Target, an Hfq-related domain-containing protein from Cyanophyceae: MSTELDVKLPSFRQLQTLIQEESEVEIKLITNDLLVGKVRWQDNFCICLLDHYDQPTIVWKQAIVFLKPKP

Starting nanobody: QVQLQESGGGLVQAGGSLRLSCAGSGRTFSRLDMAWFRQAPGKEREFVSSINKSGSLIVYRDSVKGRFTIARDNAANAVYLQMNSLKPEDTAVYYCAAADWETGSIYWGQGTQVTVSS

Predicted structure:
Amino acid sequence: MSTELDVKLPSFRQLQTLIQEESEVEIKLITNDLLVGKVRWQDNFCICLLDHYDQPTIVWKQAIVFLKPKP
Amino acid sequence: QVQLQESGGGLVQAGGSLRLSCAGSGRTFSRLDMAWFRQAPGKEREFVSSINKSGSLIVYRDSVKGRFTIARDNAANAVYLQMNSLKPEDTAVYYCAAADWETGSIYWGQGTQVTVSS
């Protein structure tokens, strides 16, 4: 099992840029739910998403269909 | 700190059922988002199911949807995975995971072996 961050991946680097820019994103889950917020942090398994009230949700990366920035 | 211990694994025939339990100690369990992962030999650890701290968002991997049910009991500091209609491809070590949004920490249990014979 790997517990190390894989910072080489383009997806990891792109998401890190969105975190640094405090960009809002849309995340589509395999349940077909759509989540909107800003990503506070990430690791190999999770994204911490803050909604408009700064309330966190942990999103498990393997449960994501897509993640896209909002302009 | 949070410590997690899985139990309930074992050997079962295809079509059978098992109920996994994950007991937590340390921080208040009700503030943690919980998940089950599994890992078969030679494969990467894969997501099985998750339940957020309030229980309002439950997610299943497609291959287990309709067969597995995740539940949490915050008073007992526990999360469960009811596994029905088990298949040989469900054979794996099952890990309980807890994510703490405040500290950015993810806690893993030691795992429990589930073996499904055909």

The site on the target spanned strand residues including Leu29, Arg40, Trp41, Ile58 and Trp60, loop residues Ile30, Thr31, Asp43 and Phe45, and helical Gln62 and Ala63. Numbering is sequential along each chain, not by an antibody scheme. All structures and binding outcomes here were computed, not measured.

## Round 1: Gly104Met

Relative to the starting design, Gly104Met was predicted to disfavor complex formation. This CDR3 glycine had only grazed target Trp41. Methionine offered more hydrophobic surface, but the variant could not be placed reliably, leaving the cause unclear.

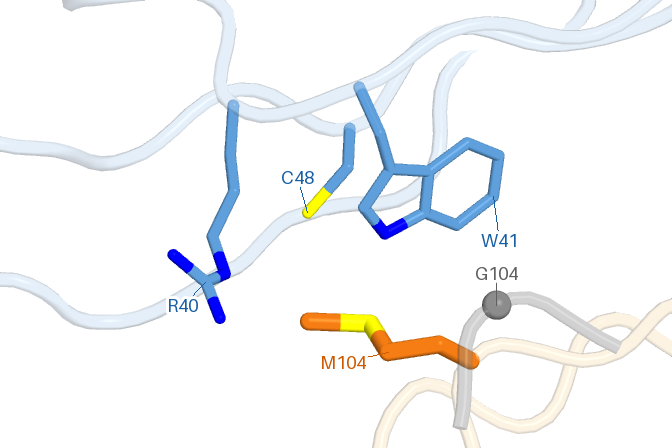
Gly104Met beside target Arg40, Trp41 and Cys48, with the old side chain gray, the new one orange and target residues blue. The close-ups each come from a single predicted structure, whose polar contacts are dashed; some don't hold up in repeat predictions, and the text doesn't count them.

## Round 2: Ala35Phe, Lys53Phe, Trp101Met

Here Ala35Phe, Lys53Phe and Trp101Met together lowered predicted binding. Ala35 in CDR1 had rested on target Trp60, Lys53 in CDR2 had hydrogen-bonded to target Pro56's backbone, and Trp101 in CDR3 had covered target Arg40, Cys48, Pro56 and Ile58. No dependable complex emerged, and no single mutation could be blamed.

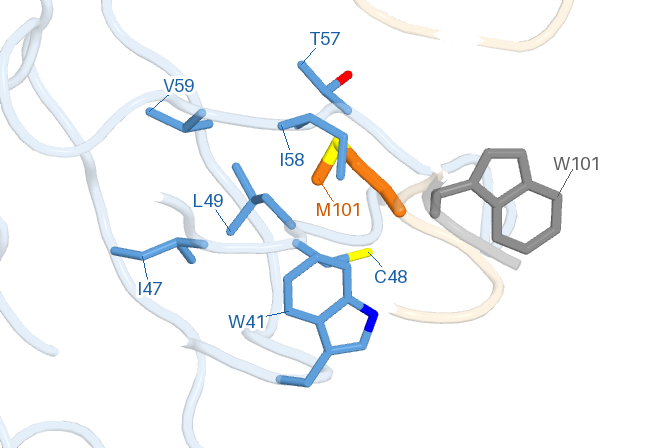
Trp101Met, overlaid on the earlier pose, near target Trp41, Cys48 and Ile58.

## Round 3: Ser50Gly

Introducing Ser50Gly was expected to lower binding. The CDR2 serine had lain against target Trp60, so removing its side chain may have left that ring less supported, though the variant's placement was uncertain.

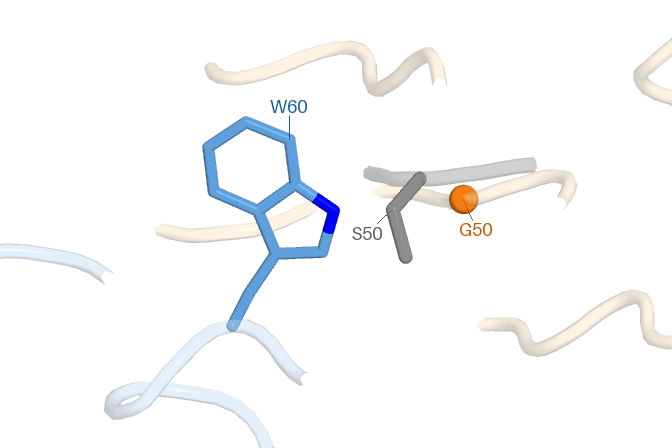
Ser50Gly beside target Trp60.

## Round 4: Ala35Asn, Trp101Leu, Glu102Gly

Ala35Asn, Trp101Leu and Glu102Gly, placed together in the working design, shifted predicted binding unfavorably. They put a polar amide where alanine had met target Trp60, shrank a broad CDR3 contact and removed an acid near target Arg40. Without a trustworthy structure or single variants, their effects could not be separated.

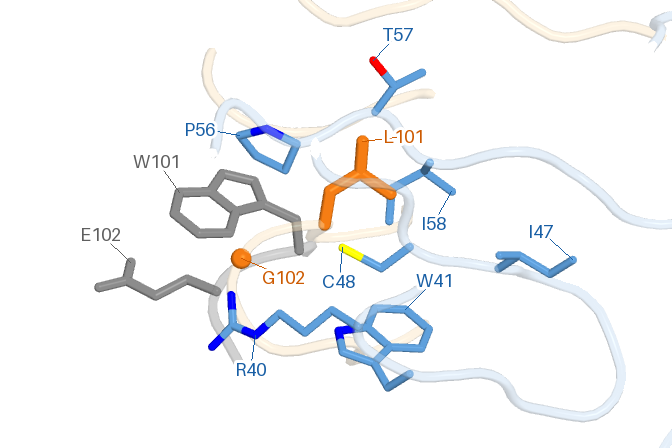
Trp101Leu and Glu102Gly, overlaid on the earlier pose, near target Arg40, Trp41, Cys48 and Ile58.

## Round 5: Trp101Pro

Trp101Pro appeared beneficial to predicted binding and was carried forward. Proline gave up tryptophan's packing against target Arg40 and Cys48, but retained Pro56, Ile58 and the backbone hydrogen bond to Trp41. Because it did better while covering less, its ring may have helped by holding CDR3 in a suitable shape.

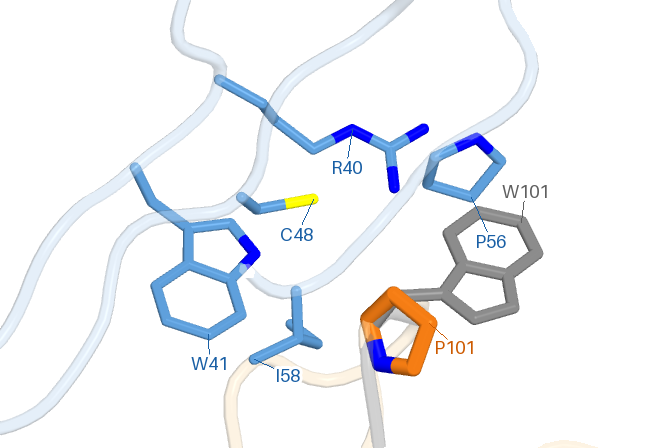
Trp101Pro among target Arg40, Trp41, Cys48, Pro56 and Ile58.

## Round 6: Gly104Pro

With Gly104Pro, the nanobody ranked far above the working design in predicted binding, and the mutation was kept. Proline settled against target Trp41, which glycine had only brushed, and binder Glu102 gained a salt bridge with target Arg40. Proline stacks well on aromatic rings and restrains the backbone. Since methionine had fared worse here, shape and rigidity probably mattered more than hydrophobicity alone.

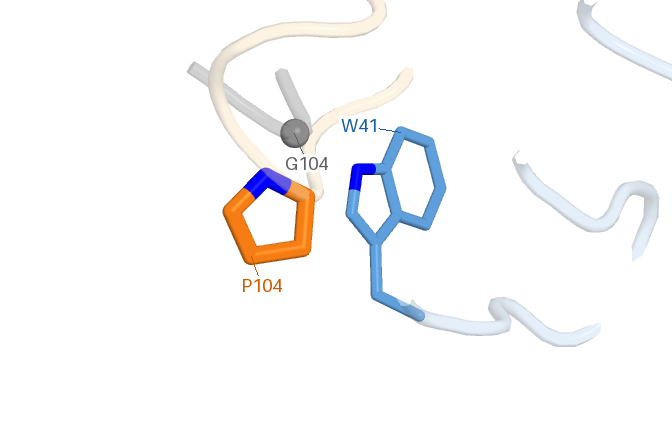
Gly104Pro beside target Trp41.

## Round 7: Ile106Thr

Relative to the working design, Ile106Thr seemed to leave predicted complex formation about the same, and it was not adopted. The CDR3 isoleucine had contacted target Asp43, Phe45 and Cys46. Threonine instead hydrogen-bonded to Asp43 through both side chain and backbone, and met Trp60, while binder Phe37 lost target Phe45. The polar gains apparently offset the lost packing.

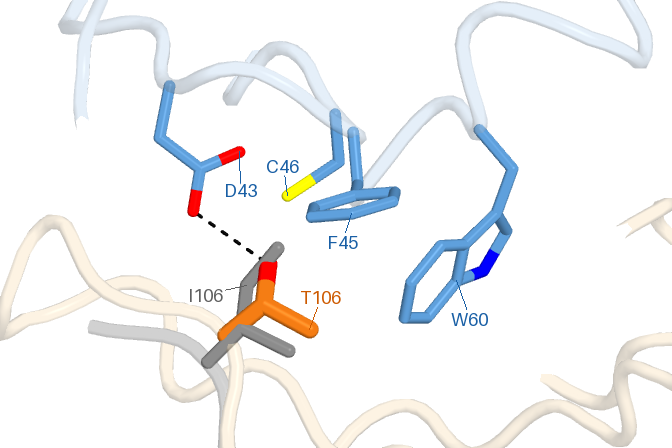
Ile106Thr among target Asp43, Phe45, Cys46 and Trp60.

## Round 8: Ala99Gly

Here Ala99Gly kept modelled binding roughly steady and was set aside. Without its methyl group, this CDR3 residue all but lost target Ile58 and Trp60, and binder Ile106 left target Phe45. Contacts gained elsewhere may have compensated: binder Arg45 reached target Met1, and binder Lys53 bonded to target Pro56's backbone.

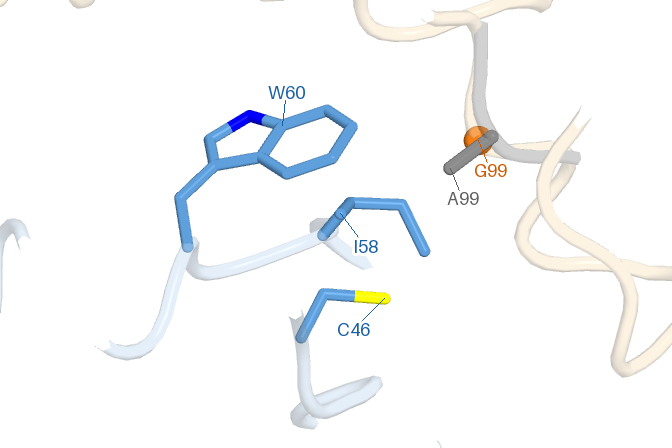
Ala99Gly near target Cys46, Ile58 and Trp60.

## Round 9: Asp33Thr

Introducing Asp33Thr was expected to leave binding essentially intact, so the working design stood. In CDR1, threonine lost aspartate's hydrogen bond to the backbone of target Ile58, but still leaned on that residue and also reached Trp60. Binder Ser50 gained a hydrogen bond to that tryptophan as binder Ala97 lost contact with it. The aspartate's bond thus seemed replaceable.

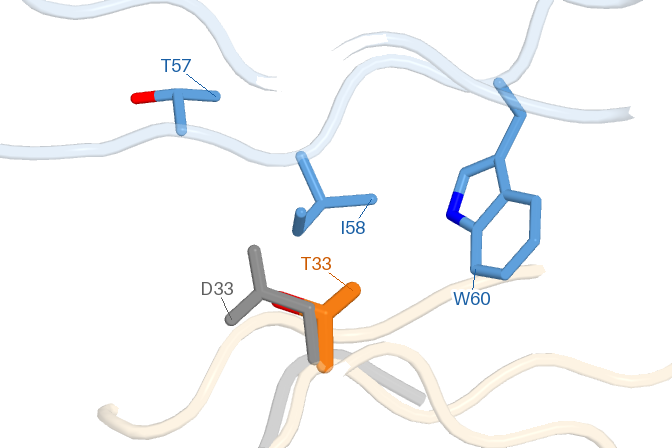
Asp33Thr near target Thr57, Ile58 and Trp60.

## Round 10: Leu57Trp, Asp100Met, Ile106Thr

Leu57Trp, Asp100Met and Ile106Thr, placed together in the working design, shifted predicted binding favorably, and all three were carried forward. In CDR2, the larger Trp57 kept target Leu29 and added Thr57. Met100 in CDR3 only skimmed target Trp41 and Ile58, while Thr106 again engaged target Asp43 and Trp60.

The gain came despite losing binder Asp33's hydrogen bond to target Ile58 and the bonds from binder Pro101 and Glu102 to target Arg40. Ile106Thr alone had been neutral, suggesting a role for one or both of the others, but neither was tested separately.

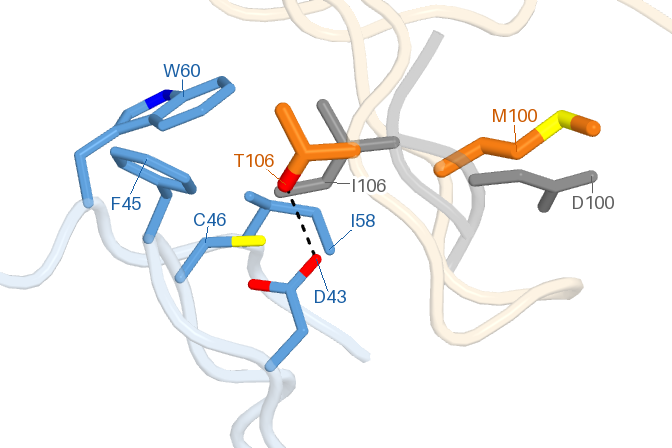
Ile106Thr and Asp100Met near target Asp43, Phe45, Ile58 and Trp60.

## Round 11: Ala97Ile

Ala97Ile appeared strongly detrimental to predicted binding. Isoleucine at the base of CDR3 still touched target Trp60, as alanine had, but binder Thr106 lost its contact with that ring. The branched side chain probably crowded an already snug space.

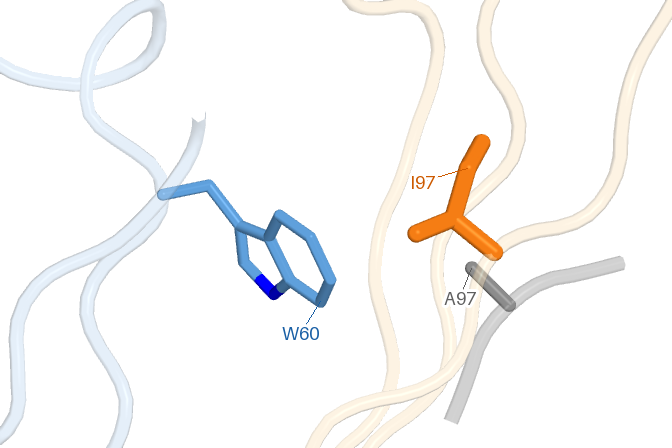
Ala97Ile beside target Trp60.

## Round 12: Ala97Tyr, Pro104Met, Thr106Arg

With Ala97Tyr, Pro104Met and Thr106Arg, the nanobody ranked far below the working design in predicted binding. Tyr97 added target Phe45 and a hydrogen bond to Asp43, Met104 stayed on target Trp41, and Arg106 formed a salt bridge with target Asp43. However, binder Ala99 lost target Trp60, and binder Phe47 lost target Ala63. Added bulk or the loss of proline's rigidity may have outweighed the attractive new bonds.

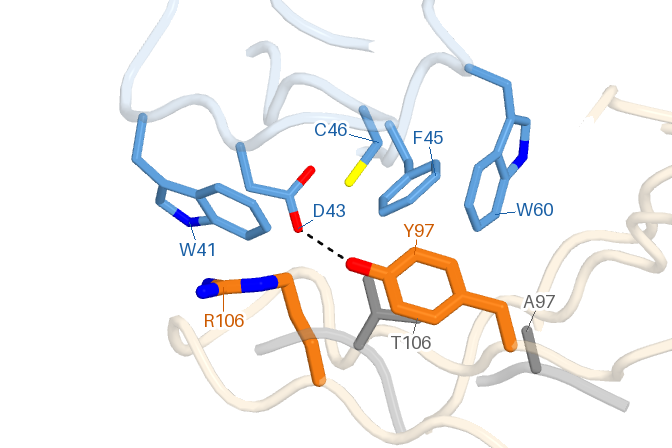
Thr106Arg and Ala97Tyr among target Trp41, Asp43, Phe45 and Trp60.

## Round 13: Ala35Ile

Relative to the working design, Ala35Ile was predicted to strongly disfavor complex formation, and no convincing arrangement was found. Alanine's methyl group had sat against target Trp60. The poorer results with phenylalanine and asparagine here, although in combinations, also fit the inference that there was little spare room.

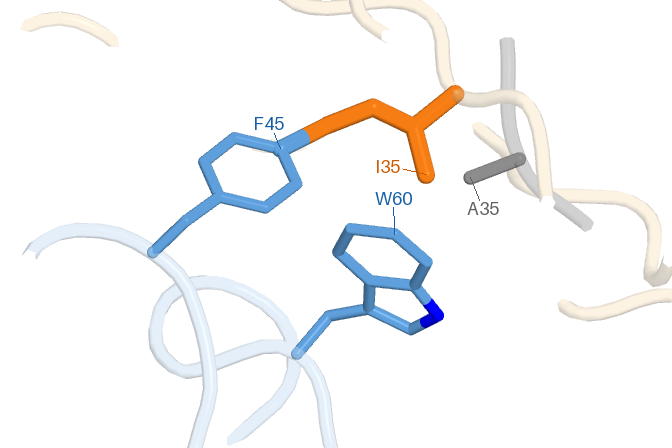
Ala35Ile near target Phe45 and Trp60.

## Round 14: Ala98Tyr

Here Ala98Tyr kept computed binding about steady and was not retained. Both residues made only glancing contact with target Trp60, although neighboring binder Ala97 lost its hold on that ring. This CDR3 position probably tolerated bulk because its side chain pointed away from the interface.

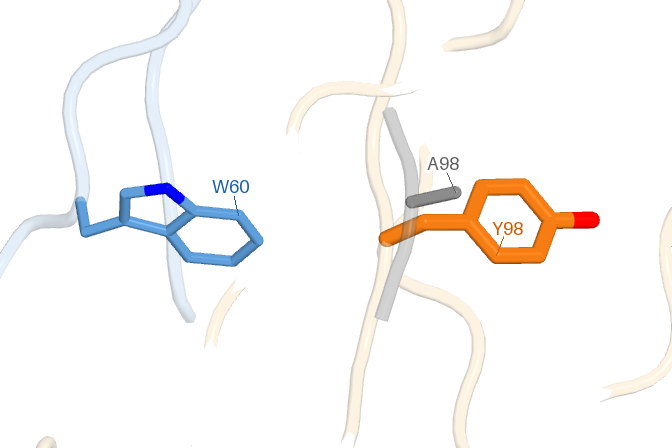
Ala98Tyr near target Trp60.

## Round 15: Ser50Gly

Introducing Ser50Gly into the current working design was expected to lower binding. Glycine had no lasting target contact, whereas serine had touched Trp60. A new hydrogen bond from binder Trp57 to target Asp33 and packing of binder Pro101 against target Cys48 evidently did not compensate. The result echoed round 3 in a different background.

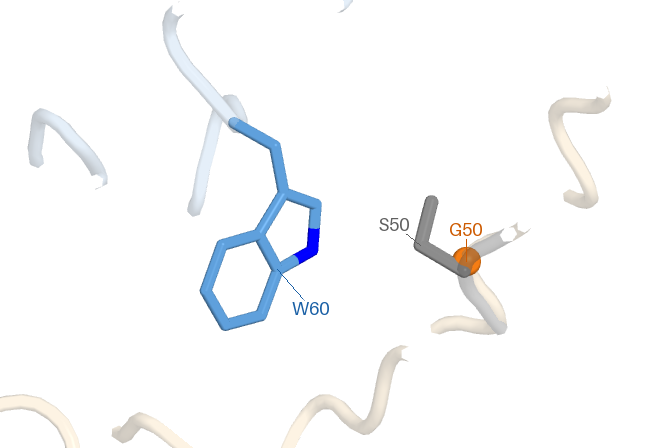
Ser50Gly next to target Trp60.

## Round 16: Val59His, Pro101Phe, Thr106Trp

Val59His, Pro101Phe and Thr106Trp, placed together in the working design, shifted predicted binding sharply downward. Aromatic rings replaced compact residues at target Ile30 and Thr31, at Pro56 and Ile58, and at Asp43 and Trp60, respectively. Crowding or a looser CDR3 was plausible, but the complex was too uncertain to tell.

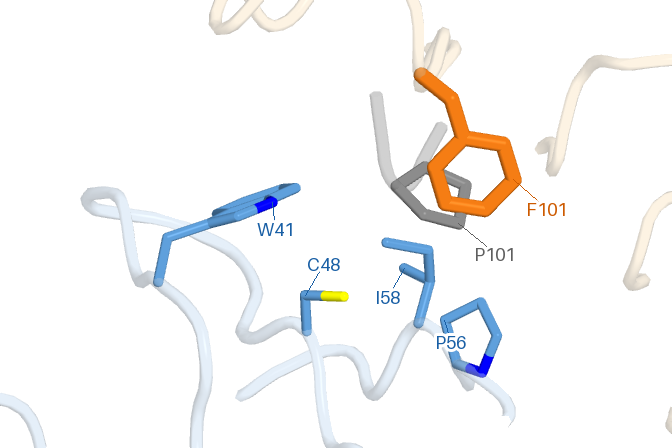
Pro101Phe, overlaid on the earlier pose, near target Trp41, Cys48, Pro56 and Ile58.

## Round 17: Val59Phe

Val59Phe appeared highly detrimental to predicted binding. The CDR2 valine had nestled against the target loop at Ile30 and Thr31. Phenylalanine is also hydrophobic, so size or shape was the likelier problem, although no reliable structure showed this.

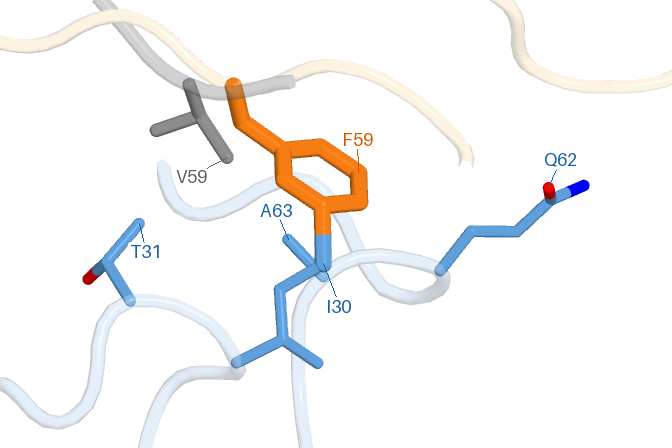
Val59Phe near target Ile30, Thr31, Gln62 and Ala63.

## Round 18: Ser50Tyr, Val59Met, Ala97Val

With Ser50Tyr, Val59Met and Ala97Val, the nanobody ranked far below the working design in predicted binding, and its position on the target was unresolved. Side chains grew beside target Trp60 and at the Ile30 and Thr31 loop. The result was consistent with crowding but isolated no single mutation.

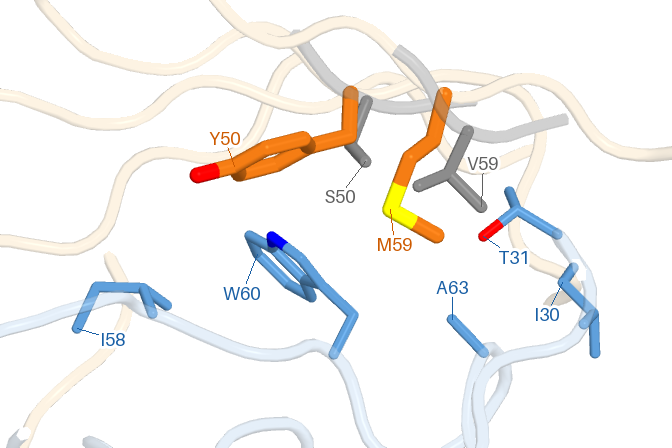
Val59Met and Ser50Tyr near target Ile30, Thr31, Ile58 and Trp60.

## What the target favored

The best design came from round 10 and carried Leu57Trp, Asp100Met, Trp101Pro, Gly104Pro and Ile106Thr. It was predicted to bind far better than the start, with a confidently modelled interface.

Final nanobody: QVQLQESGGGLVQAGGSLRLSCAGSGRTFSRLDMAWFRQAPGKEREFVSSINKSGSWIVYRDSVKGRFTIARDNAANAVYLQMNSLKPEDTAVYYCAAAMPETPSTYWGQGTQVTVSS

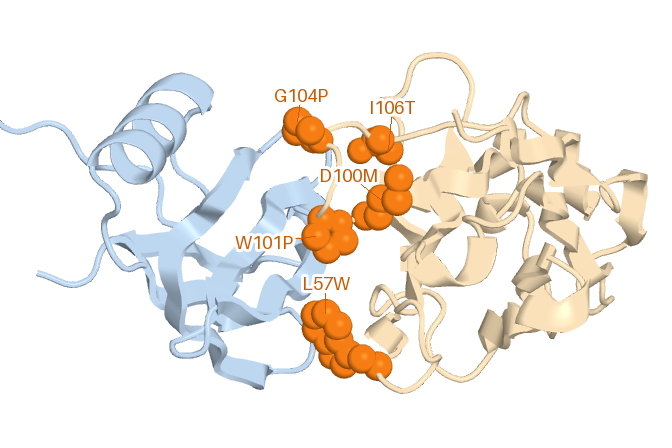
The whole final complex, with the target pale blue, the nanobody pale orange and side chains that differ from the start as orange spheres.

The predictions favored a close fit around target Trp60, with small binder residues Ala35, Ser50 and Ala97 alongside framework Phe37 and Phe47. The untested framework also supplied packing against target Phe45, through Phe37 and Trp108, and backbone hydrogen bonds to target Gln62, through Arg45 and Phe47.

In CDR3, they favored proline at 101, against target Pro56 and Ile58, and especially at 104, against target Trp41. Position 106 accepted isoleucine or threonine beside target Asp43. In CDR2, compact Val59 suited the target's Ile30 and Thr31 loop, while Trp57 and CDR3's Met100 were supported only as part of a combination. Binder positions 33, 98 and 99 tolerated the changes tried.

The predictions argued against enlarging binder positions 35, 59 or 97, stripping the side chain from 50, or placing methionine at 104. Overall, they favored snug packing and a restrained CDR3 over added bulk.